# An antibody Fv against an AraC-type DNA-binding domain

The starting design was an antibody Fv set against a largely helical face of an AraC-type DNA-binding domain-containing protein from Actinomycetes.

Target: MFVDAFGKTPIAYLTMLRVQEMARLLRESDLSVAAVGRCVGWSSRSRATEAFIEHVGLSPSRYRSMRPVVADR

Starting Fv: VH: QVQLQQSGAELVKPGASVKLSCKASGYTFTDYDMYWVKQRPGQGLEWIGEIDPEDGSTNFNEKFKSKATLTVDKSSSTAYMQLSSLTSEDSAVYYCTRSGIAKYWGQGTLVTVSA VL: DIQMTQSPASLSVSVGETVTITCRASENIYNLLAWYQQKQGKSPQLLVYAASYLADGVPSRFSGSGSGTQYSLKINSLQSEDFGSYYCQHYDDSSSTFGGGTKLEIK

A model of the two together, with the target as the first chain:
């Protein structure tokens, strides 16, 4: 895998951008995972969750629990 | 300000059904899952299940799958729980709460099942 | 299903003491754990989420800690308003489980 893998296809690039925005919303809001998914264009909670796990390696709830601002700390 | 206003106490007979309501205000109803929790007198808390208000999809504690039915009315920002085939084991206070991290709770609805 | 074993079931303590309440999960729950306080006749109130994050407005004498399968709530310098029941909760994207509760009583 090389640096430009994120830009190889338009669909893969869009999915990466959606997941990055999900990660931000999970850190910065208390919205439900389903609501976060809808904010980035996924109407299905399961599709949003699968995409997030595939790209981040953690479930949205687990990610939210393990990404404390104060722990970067 | 976020509020969850629950329906009033219910006195019902064994074998009947009851439908409890939880009216949400002060936030966008479809942005958060709605949870339901049972508490028998002098006992602990039990999670019943949850509903996504946007599409009505649900998840249940297996113990309650045949007992409880969860629905929503998006136009009135109201969640409902129907309890069926009531027994004395269903006598409890029932809470609605917003999201899995339950910062906001309804005031609870007492259900008493008595012959 | 994940089981949550909370201990002790009850405590009798005095104002000013420090107490620790524990929850053990049947498997790793990755800090997906909350603590609640419930005063008699009232709805539960969130104290701690994500194992160690204090909810807004909760006094700093409360703290949560732990990881993996072992979690604790600590109350330093107990105040009279702290008496009541305490519950841990494991939560995830599709399910939730509460601990059995701890009743905290004065003396």
């Amino acid at each position: 895998m090389f640096v430009d893998a994120f830009g190889k296809t338009p669909i893969a690039y869009l999915t990466m951008l959606r997941v990055q925005e999900m990660a931000r919303l999970l850190r910065e809001s208390d919205l439900s995972v389903a609501a976060v998914g809808r904010c980035v264009g996924w109407s299905s909670r399961s599709r949003a969750t699968e995409a997030f796990i595939e790209h981040v390696g953690l479930s949205p709830s687990r990610y939210r629990s393990m990404r404390p601002v104060v722990a970067d700390r | 300000q976020v509020q969850l206003q629950q329906s009033g106490a219910e006195l019902v007979k064994p074998g009947a059904s009851v439908k409890l309501s939880c009216k949400a205000s002060g936030y966008t109803f479809t942005d958060y899952d709605m949870y339901w929790v049972k508490q028998r007198p002098g006992q602990g808390l039990e999670w019943i299940g949850e509903i996504d208000p946007e599409d009505g999809s649900t998840n249940f504690n297996e113990k309650f799958k045949s007992k409880a039915t969860l629905t929503v009315d998006k136009s009135s920002s109201t969640a409902y729980m129907q309890l069926s085939s009531l027994t004395s084991e269903d006598s409890a206070v029932y809470y609605c709460t917003r999201s899995g991290i339950a910062k906001y709770w309804g005031q609870g609805t007492l259900v008493t099942v008595s012959a | 299903d994940i089981q949550m074993t909370q201990s002790p079931a009850s405590l009798s303590v005095s104002v000013g003491e420090t107490v620790t309440i524990t929850c053990r999960a049947s498997e790793n729950i990755y800090n997906l754990l909350a603590w609640y306080q419930q005063k008699q006749g009232k709805s539960p109130q969130l104290l701690v989420y994500a194992a160690s994050y204090l909810a807004d407005g909760v006094p700093s004498r409360f703290s949560g800690s732990g990881s993996g399968t072992q979690y604790s709530l600590k109350i330093n310098s107990l105040q009279s308003e702290d008496f009541g029941s305490y519950y841990c909760q494991h939560y995830d994207d599709s399910s939730s489980t509460f601990g059995g509760g701890t009743k905290l009583e004065i003396k």

Numbering is sequential along each chain, and residues without a VH or VL label belong to the target. VH met the target's Asp30–Ser32 loop and formed salt bridges with Asp30, Arg38 and Arg45. VL lay along Ser61, Arg62 and Ser65, reaching Arg45 and Pro68. All structures and binding outcomes here were predicted by computer, not measured. Each mutant was built from the incumbent, the best design so far, and compared with it.

## VL CDR3 and the surrounding loops

The first mutant was VH Ser99Arg + VL Asn31Thr + VL Asp93Phe. VH Ser99 had grazed Asp30 and VL Asn31 had grazed Ser65, while VL Asp93 made a hydrogen bond to Ser61 and a backbone-mediated one to Arg45. With these swaps, predicted binding appeared greatly diminished. No reliable pose emerged. A phenyl ring may have suited the polar site poorly, but no swap could be blamed individually.

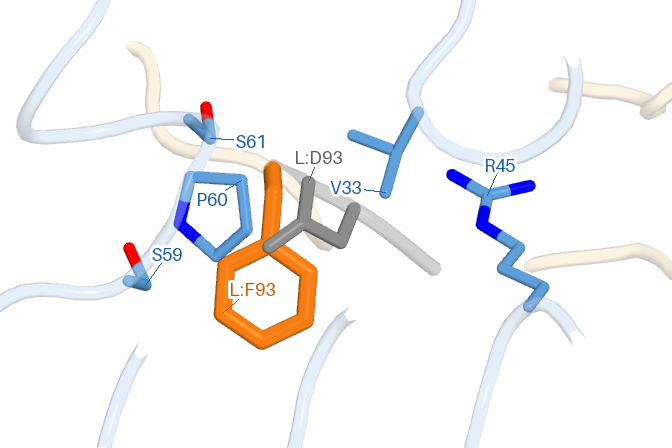
VL Asp93Phe near target Arg45 and Ser61, with the old side chain gray, the new one orange and target residues blue. In every panel, a dashed line is a polar contact in that particular model; the text counts only contacts that most of the models share.

VL Asp93Asn changed that same partner of Arg45 and Ser61 on its own. In predicted binding, the advantage went to the incumbent by a wide margin. The mutant could not be placed with confidence. Asparagine keeps aspartate's size and can still hydrogen-bond, so the negative charge probably mattered on this arginine-rich face.

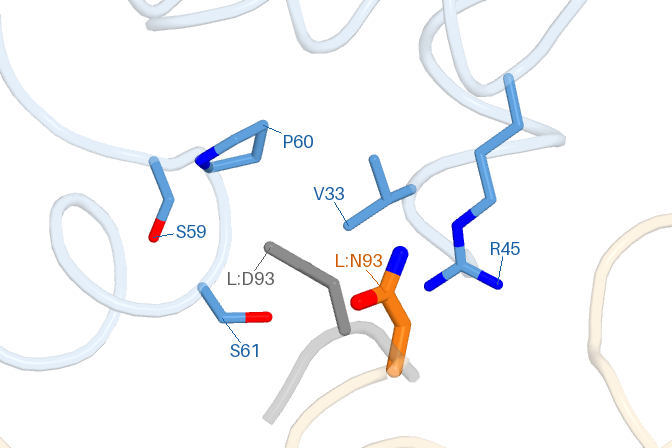
VL Asp93Asn laid onto the earlier design's pose, near target Arg45, Ser59 and Ser61.

VH Tyr32Phe + VH Asp52Pro + VL Tyr53Lys replaced, respectively, a ring that lay against Asp30 and Leu31 and hydrogen-bonded to Asp30, a salt-bridge partner of Arg38, and a contact with Pro68. The mutant showed reduced binding in the prediction. Its pose was uncertain. Losing the hydroxyl, losing the acid or constraining the loop with proline could each have contributed.

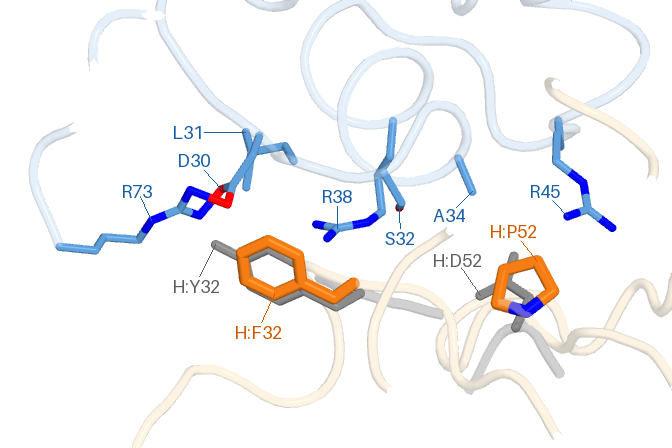
VH Tyr32Phe and VH Asp52Pro with target Asp30, Leu31 and Arg38.

Next came VH Glu50Leu + VL Tyr30Arg + VL Leu32Thr. VH Glu50 had brushed Arg45, VL Tyr30 had rested on Arg62 with its backbone bonded to Ser65, and VL Leu32 had covered Ser61, Arg62 and Ser65. This mutant was predicted to bind far less avidly than the incumbent. No dependable pose was found. Removing an acid and adding an arginine may have worked against the target's own positive charges.

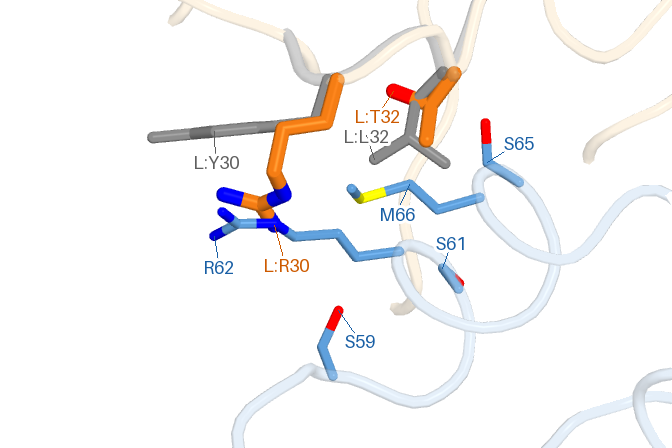
VL Leu32Thr and VL Tyr30Arg laid onto the earlier design's pose, near target Ser61, Arg62 and Ser65.

## The VL loops from target Thr49 to Ser65

VL Ser94Tyr put a large ring where serine had made no lasting contact. Interaction with the target was predicted to be favoured, and the mutant became the incumbent. The tyrosine only skimmed Arg45 and Thr49, while neighbouring VL Asp93 gained a hydrogen bond to Ser59. The ring may have helped by settling the loop as well as by touching the target.

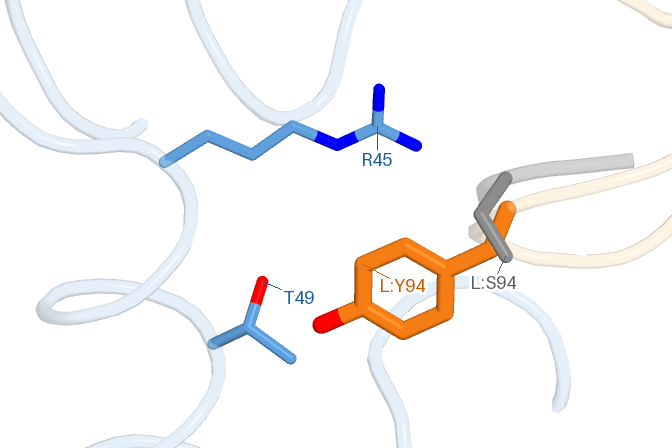
VL Ser94Tyr beside target Arg45 and Thr49.

VH Glu54Tyr + VL Leu32Glu changed a residue lying against Arg38 and the leucine over Ser61, Arg62 and Ser65. In their presence, modelled binding appeared enhanced, and both swaps were carried forward. VH Tyr54 still lay against Arg38. VL Glu32 formed a salt bridge with Arg62 and hydrogen bonds to Ser61 and the Arg62 backbone. VL Asn31 and VL Tyr91 engaged Ser65, while VL Asp93 lost a hydrogen bond to Ser61 and met Pro60. The richer polar network plausibly helped, though neither swap was isolated.

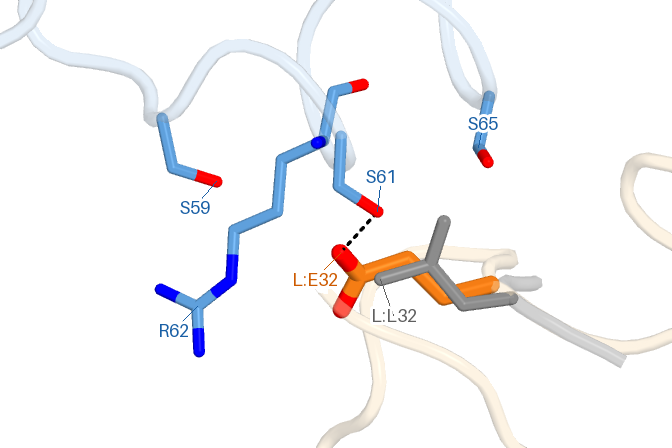
VL Leu32Glu with target Ser61, Arg62 and Ser65.

VH Gly100Thr + VL Glu32Leu + VL Tyr94Ser altered a glycine with no steady contact, the glutamate bonded to Ser61 and Arg62, and the tyrosine skimming Arg45, Ser46 and Thr49. The computed comparison strongly favoured the incumbent. Leucine retained only packing against Ser61 and Arg62, and neither VH Thr100 nor VL Ser94 engaged the target. VL Asn31 and VL Tyr91 let go of Ser65, although VL Asp93 regained its bond to Ser61. Reversing the two VL swaps probably hurt, but replacing a flexible glycine may have too.

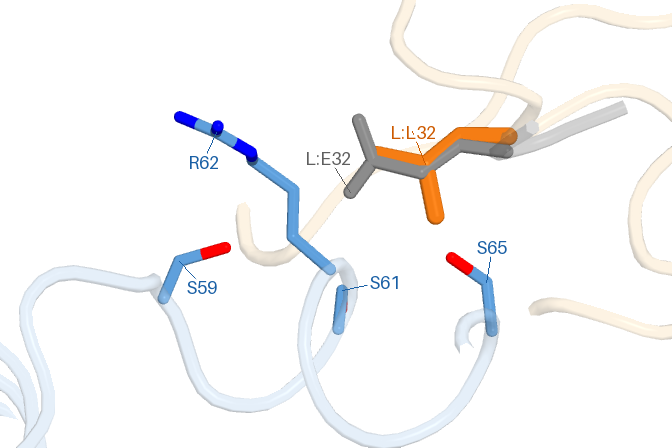
VL Glu32Leu with target Ser61, Arg62 and Ser65.

VL Tyr30Gln + VL Asp92Leu replaced a ring resting on Arg62 and Met66 and an acid just touching Ser61. The mutant showed sharply reduced predicted binding. It had no trustworthy pose, so the cause remained open between lost aromatic packing and lost negative charge.

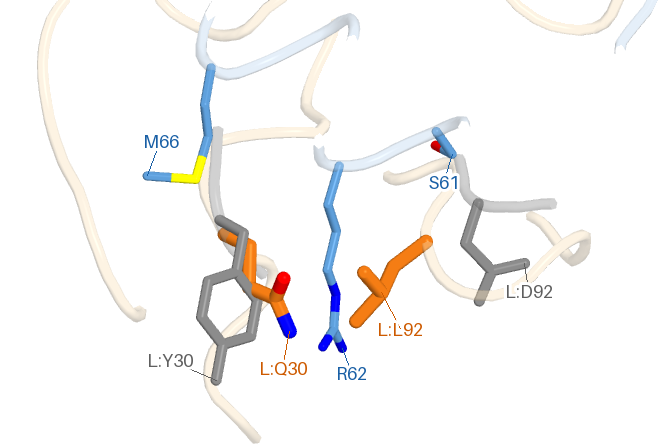
VL Tyr30Gln and VL Asp92Leu laid onto the earlier design's pose, near target Ser61, Arg62 and Met66.

## VH CDR2 and target Arg38

VH Tyr54Asn exchanged the ring against Arg38 for a small amide. The mutant was expected to bind about as well as the incumbent, which stayed. Asparagine also touched Arg38, suggesting that this contact needed no ring and that the earlier paired gain owed more to VL Glu32.

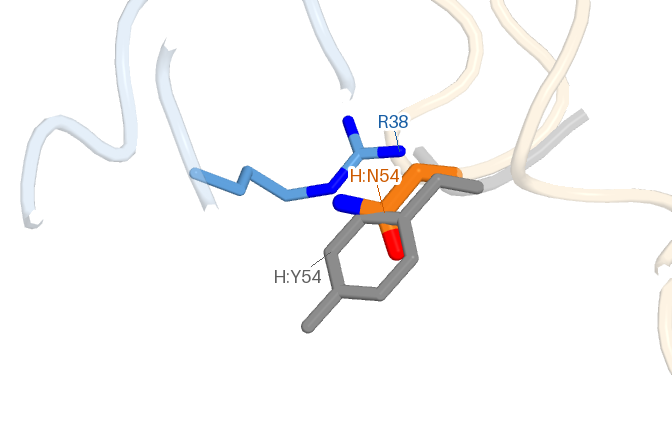
VH Tyr54Asn beside target Arg38.

VH Asp52Leu + VH Tyr54Trp changed both the acid paired with Arg38 and the ring against it. Predicted interaction was essentially unaffected, and the swaps were not kept. Leucine leaned on Arg45 and tryptophan on Arg38. VH Asp31 picked up a salt bridge to Arg38, perhaps compensating for the one removed.

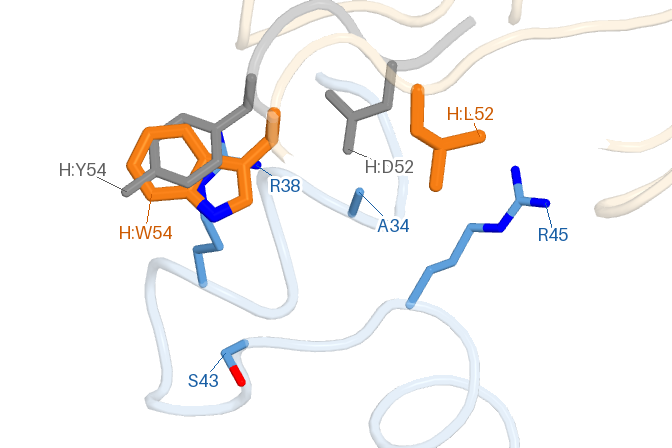
VH Asp52Leu and VH Tyr54Trp with target Arg38 and Arg45.

## Both chains around target Arg45

In VH Asp31Asn + VL Tyr53Asp + VL Asp93Glu, the first swap fell where VH lay on Leu31 and bonded through its backbone to Ser32. VL Tyr53 had touched Pro68, and VL Asp93 had contacted Arg45 and Ser59 through Ser61. With these swaps, computed binding appeared enhanced, giving a new incumbent. VH Asn31 preserved the old contacts, and VL Asp53 made no steady ones. VL Glu93 kept the backbone bond to Arg45 but left the Ser59–Ser61 stretch for Val33, while VL Tyr94 settled onto Thr49. An acid with longer reach may have fitted better, though the credit could not be divided.

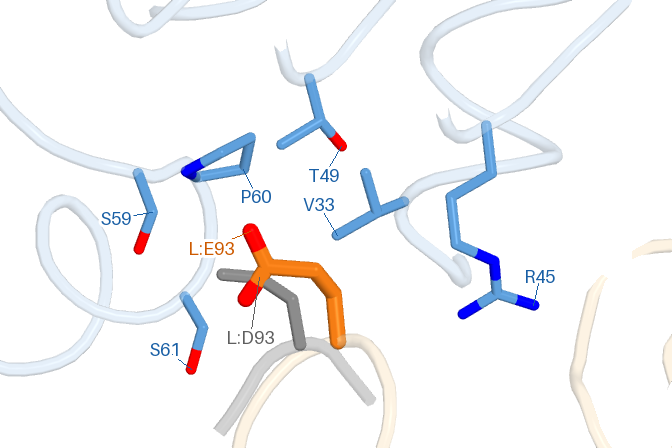
VL Asp93Glu among target Val33, Arg45, Thr49 and Ser61.

VH Asp52Glu + VH Ile101Asn + VL Tyr30Phe + VL Glu32Thr followed. VH Asp52 had paired with Arg38, and VH Ile101 had no regular partner. VL Tyr30 had lain on Arg62 and Met66, with VL Glu32 bonded to Ser61 and Arg62. The predicted advantage went to the mutant, and all four swaps were retained.

VH Glu52 kept the salt bridge and reached Ala34 and Arg45, while VH Asn101 stayed out of contact. VL Phe30 added Leu58, and VL Glu93 gained a hydrogen bond to Ser61. VL Thr32 simply nestled against Ser61 and Arg62, so the salt bridge there was dispensable in this combination. Broader packing may have outweighed its loss. Threonine here was also unlikely to explain the earlier drop by itself.

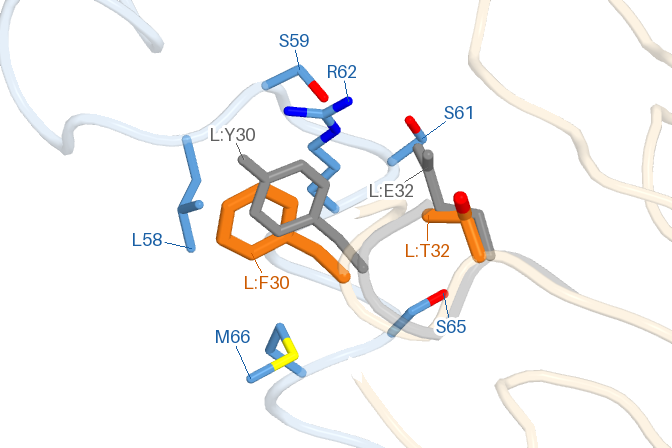
VL Glu32Thr and VL Tyr30Phe with target Leu58, Ser61, Arg62 and Met66.

VH Glu50Gln + VH Glu52Asp altered an acid now salt-bridged to Arg45 and the one paired with Arg38 and touching Ala34 and Arg45. The mutant showed about unchanged predicted binding and was not adopted. Glutamine merely brushed Arg45, and aspartate kept only the Arg38 bridge. The lost contacts seemed to matter little, perhaps because VH Asp33 still paired with Arg45.

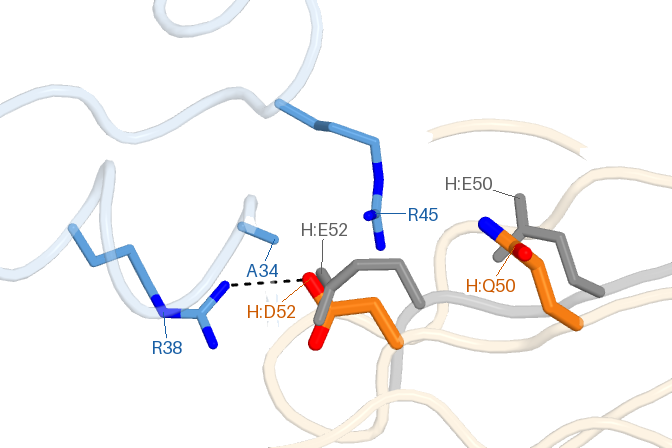
VH Glu52Asp and VH Glu50Gln with target Ala34, Arg38 and Arg45.

## The flanks and centre of the site

VH Ser57Lys + VL Ala50His + VL Asp92Tyr replaced a serine grazing Arg45, an alanine against Ser65 and an acid grazing Ser61. This mutant was predicted to bind much less avidly than the incumbent. Lysine found no stable partner, histidine met Ser65 and tyrosine met Arg62. VH Asn31 gained Ala35, but VL Phe30 lost Leu58 and Met66, and VL Asn31 also lost Met66. The bulkier residues may have displaced VL CDR1, and the shift toward positive charge may have added to the cost.

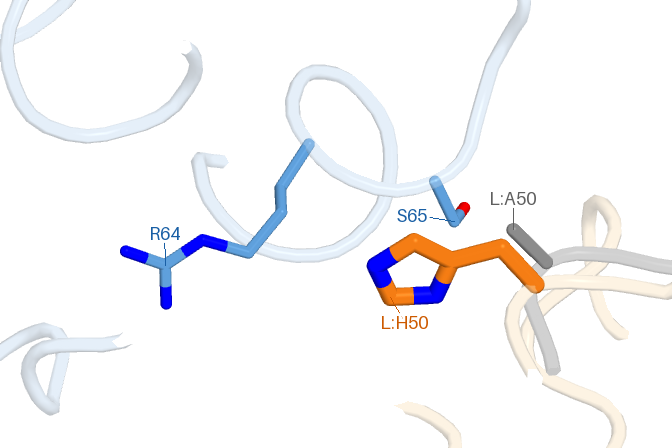
VL Ala50His near target Arg64 and Ser65.

VH Tyr32Arg + VH Tyr54Asn removed the ring that bonded to Asp30 and lay over Asp30 and Leu31, along with the ring against Arg38. Interaction was predicted to be disfavoured. The arginine kept the packing but bonded to the backbone of Asp30, and VH Arg98 lost its salt bridge to that residue. VH Asn54 still touched Arg38. Since that swap had been neutral earlier, the arginine was the likelier culprit, perhaps by disturbing the existing charge pair.

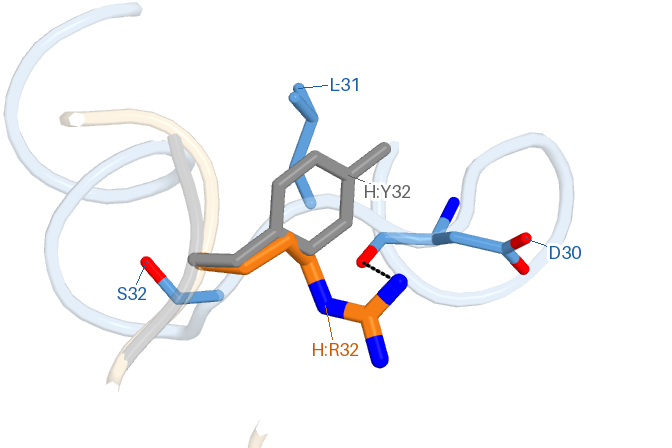
VH Tyr32Arg with target Asp30, Leu31 and Ser32.

VH Tyr54Phe + VL Glu93Asp + VL Tyr94Asp changed the ring on Arg38, the glutamate spanning Val33, Arg45, Thr49 and Ser61, and the tyrosine on Arg45 and Thr49. With these swaps, modelled binding appeared diminished. Phenylalanine retained Arg38. VL Asp93 contacted only the Ser59–Ser61 stretch, and VL Asp94 made no lasting contact. Given the tolerance at VH position 54, the shorter VL side chains probably caused the loss, despite the added negative charge.

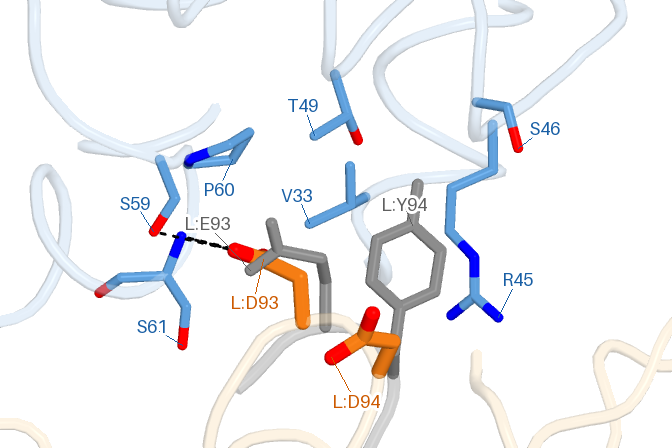
VL Glu93Asp and VL Tyr94Asp among target Val33, Arg45, Thr49 and Ser61.

## What the target wants

The best design was the mutant that introduced VH Asp52Glu + VH Ile101Asn + VL Tyr30Phe + VL Glu32Thr. It also carried VH Asp31Asn + VH Glu54Tyr + VL Tyr53Asp + VL Asp93Glu + VL Ser94Tyr. Its interface was modelled confidently, and its predicted binding far exceeded that of the start.

Final Fv: VH: QVQLQQSGAELVKPGASVKLSCKASGYTFTNYDMYWVKQRPGQGLEWIGEIEPYDGSTNFNEKFKSKATLTVDKSSSTAYMQLSSLTSEDSAVYYCTRSGNAKYWGQGTLVTVSA VL: DIQMTQSPASLSVSVGETVTITCRASENIFNTLAWYQQKQGKSPQLLVYAASDLADGVPSRFSGSGSGTQYSLKINSLQSEDFGSYYCQHYDEYSSTFGGGTKLEIK

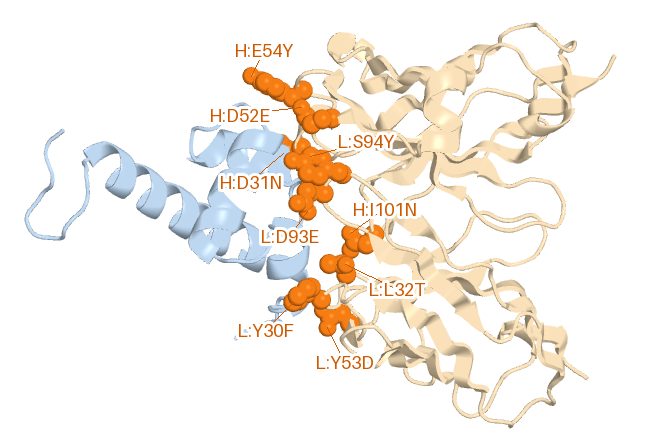
The whole final complex, with the target pale blue, the binder pale orange and side chains that differ from the start as orange spheres.

The predictions favoured an acid at VL position 93, with glutamate reaching across Val33, Arg45, Thr49 and Ser61, and a tyrosine beside it at VL position 94. Less directly, they favoured an aromatic ring at VL position 30 over Leu58, Arg62 and Met66. Polar glutamate or threonine at VL position 32 accompanied gains.

On VH, the favoured arrangement kept Tyr32 and Arg98 of that chain on target Asp30, with acids at VH positions 33, 50 and 52 facing Arg45 and Arg38. VH positions 50 and 52 could each give up their charge in the combinations tried, and VH position 54 accepted varied side chains.

The predictions argued against neutralising VL position 93 or shortening VL position 94. With less certainty, because the swaps came in groups, they also argued against crowding VL position 50, replacing VL Asp92, or adding lysine or arginine around this already arginine-rich site.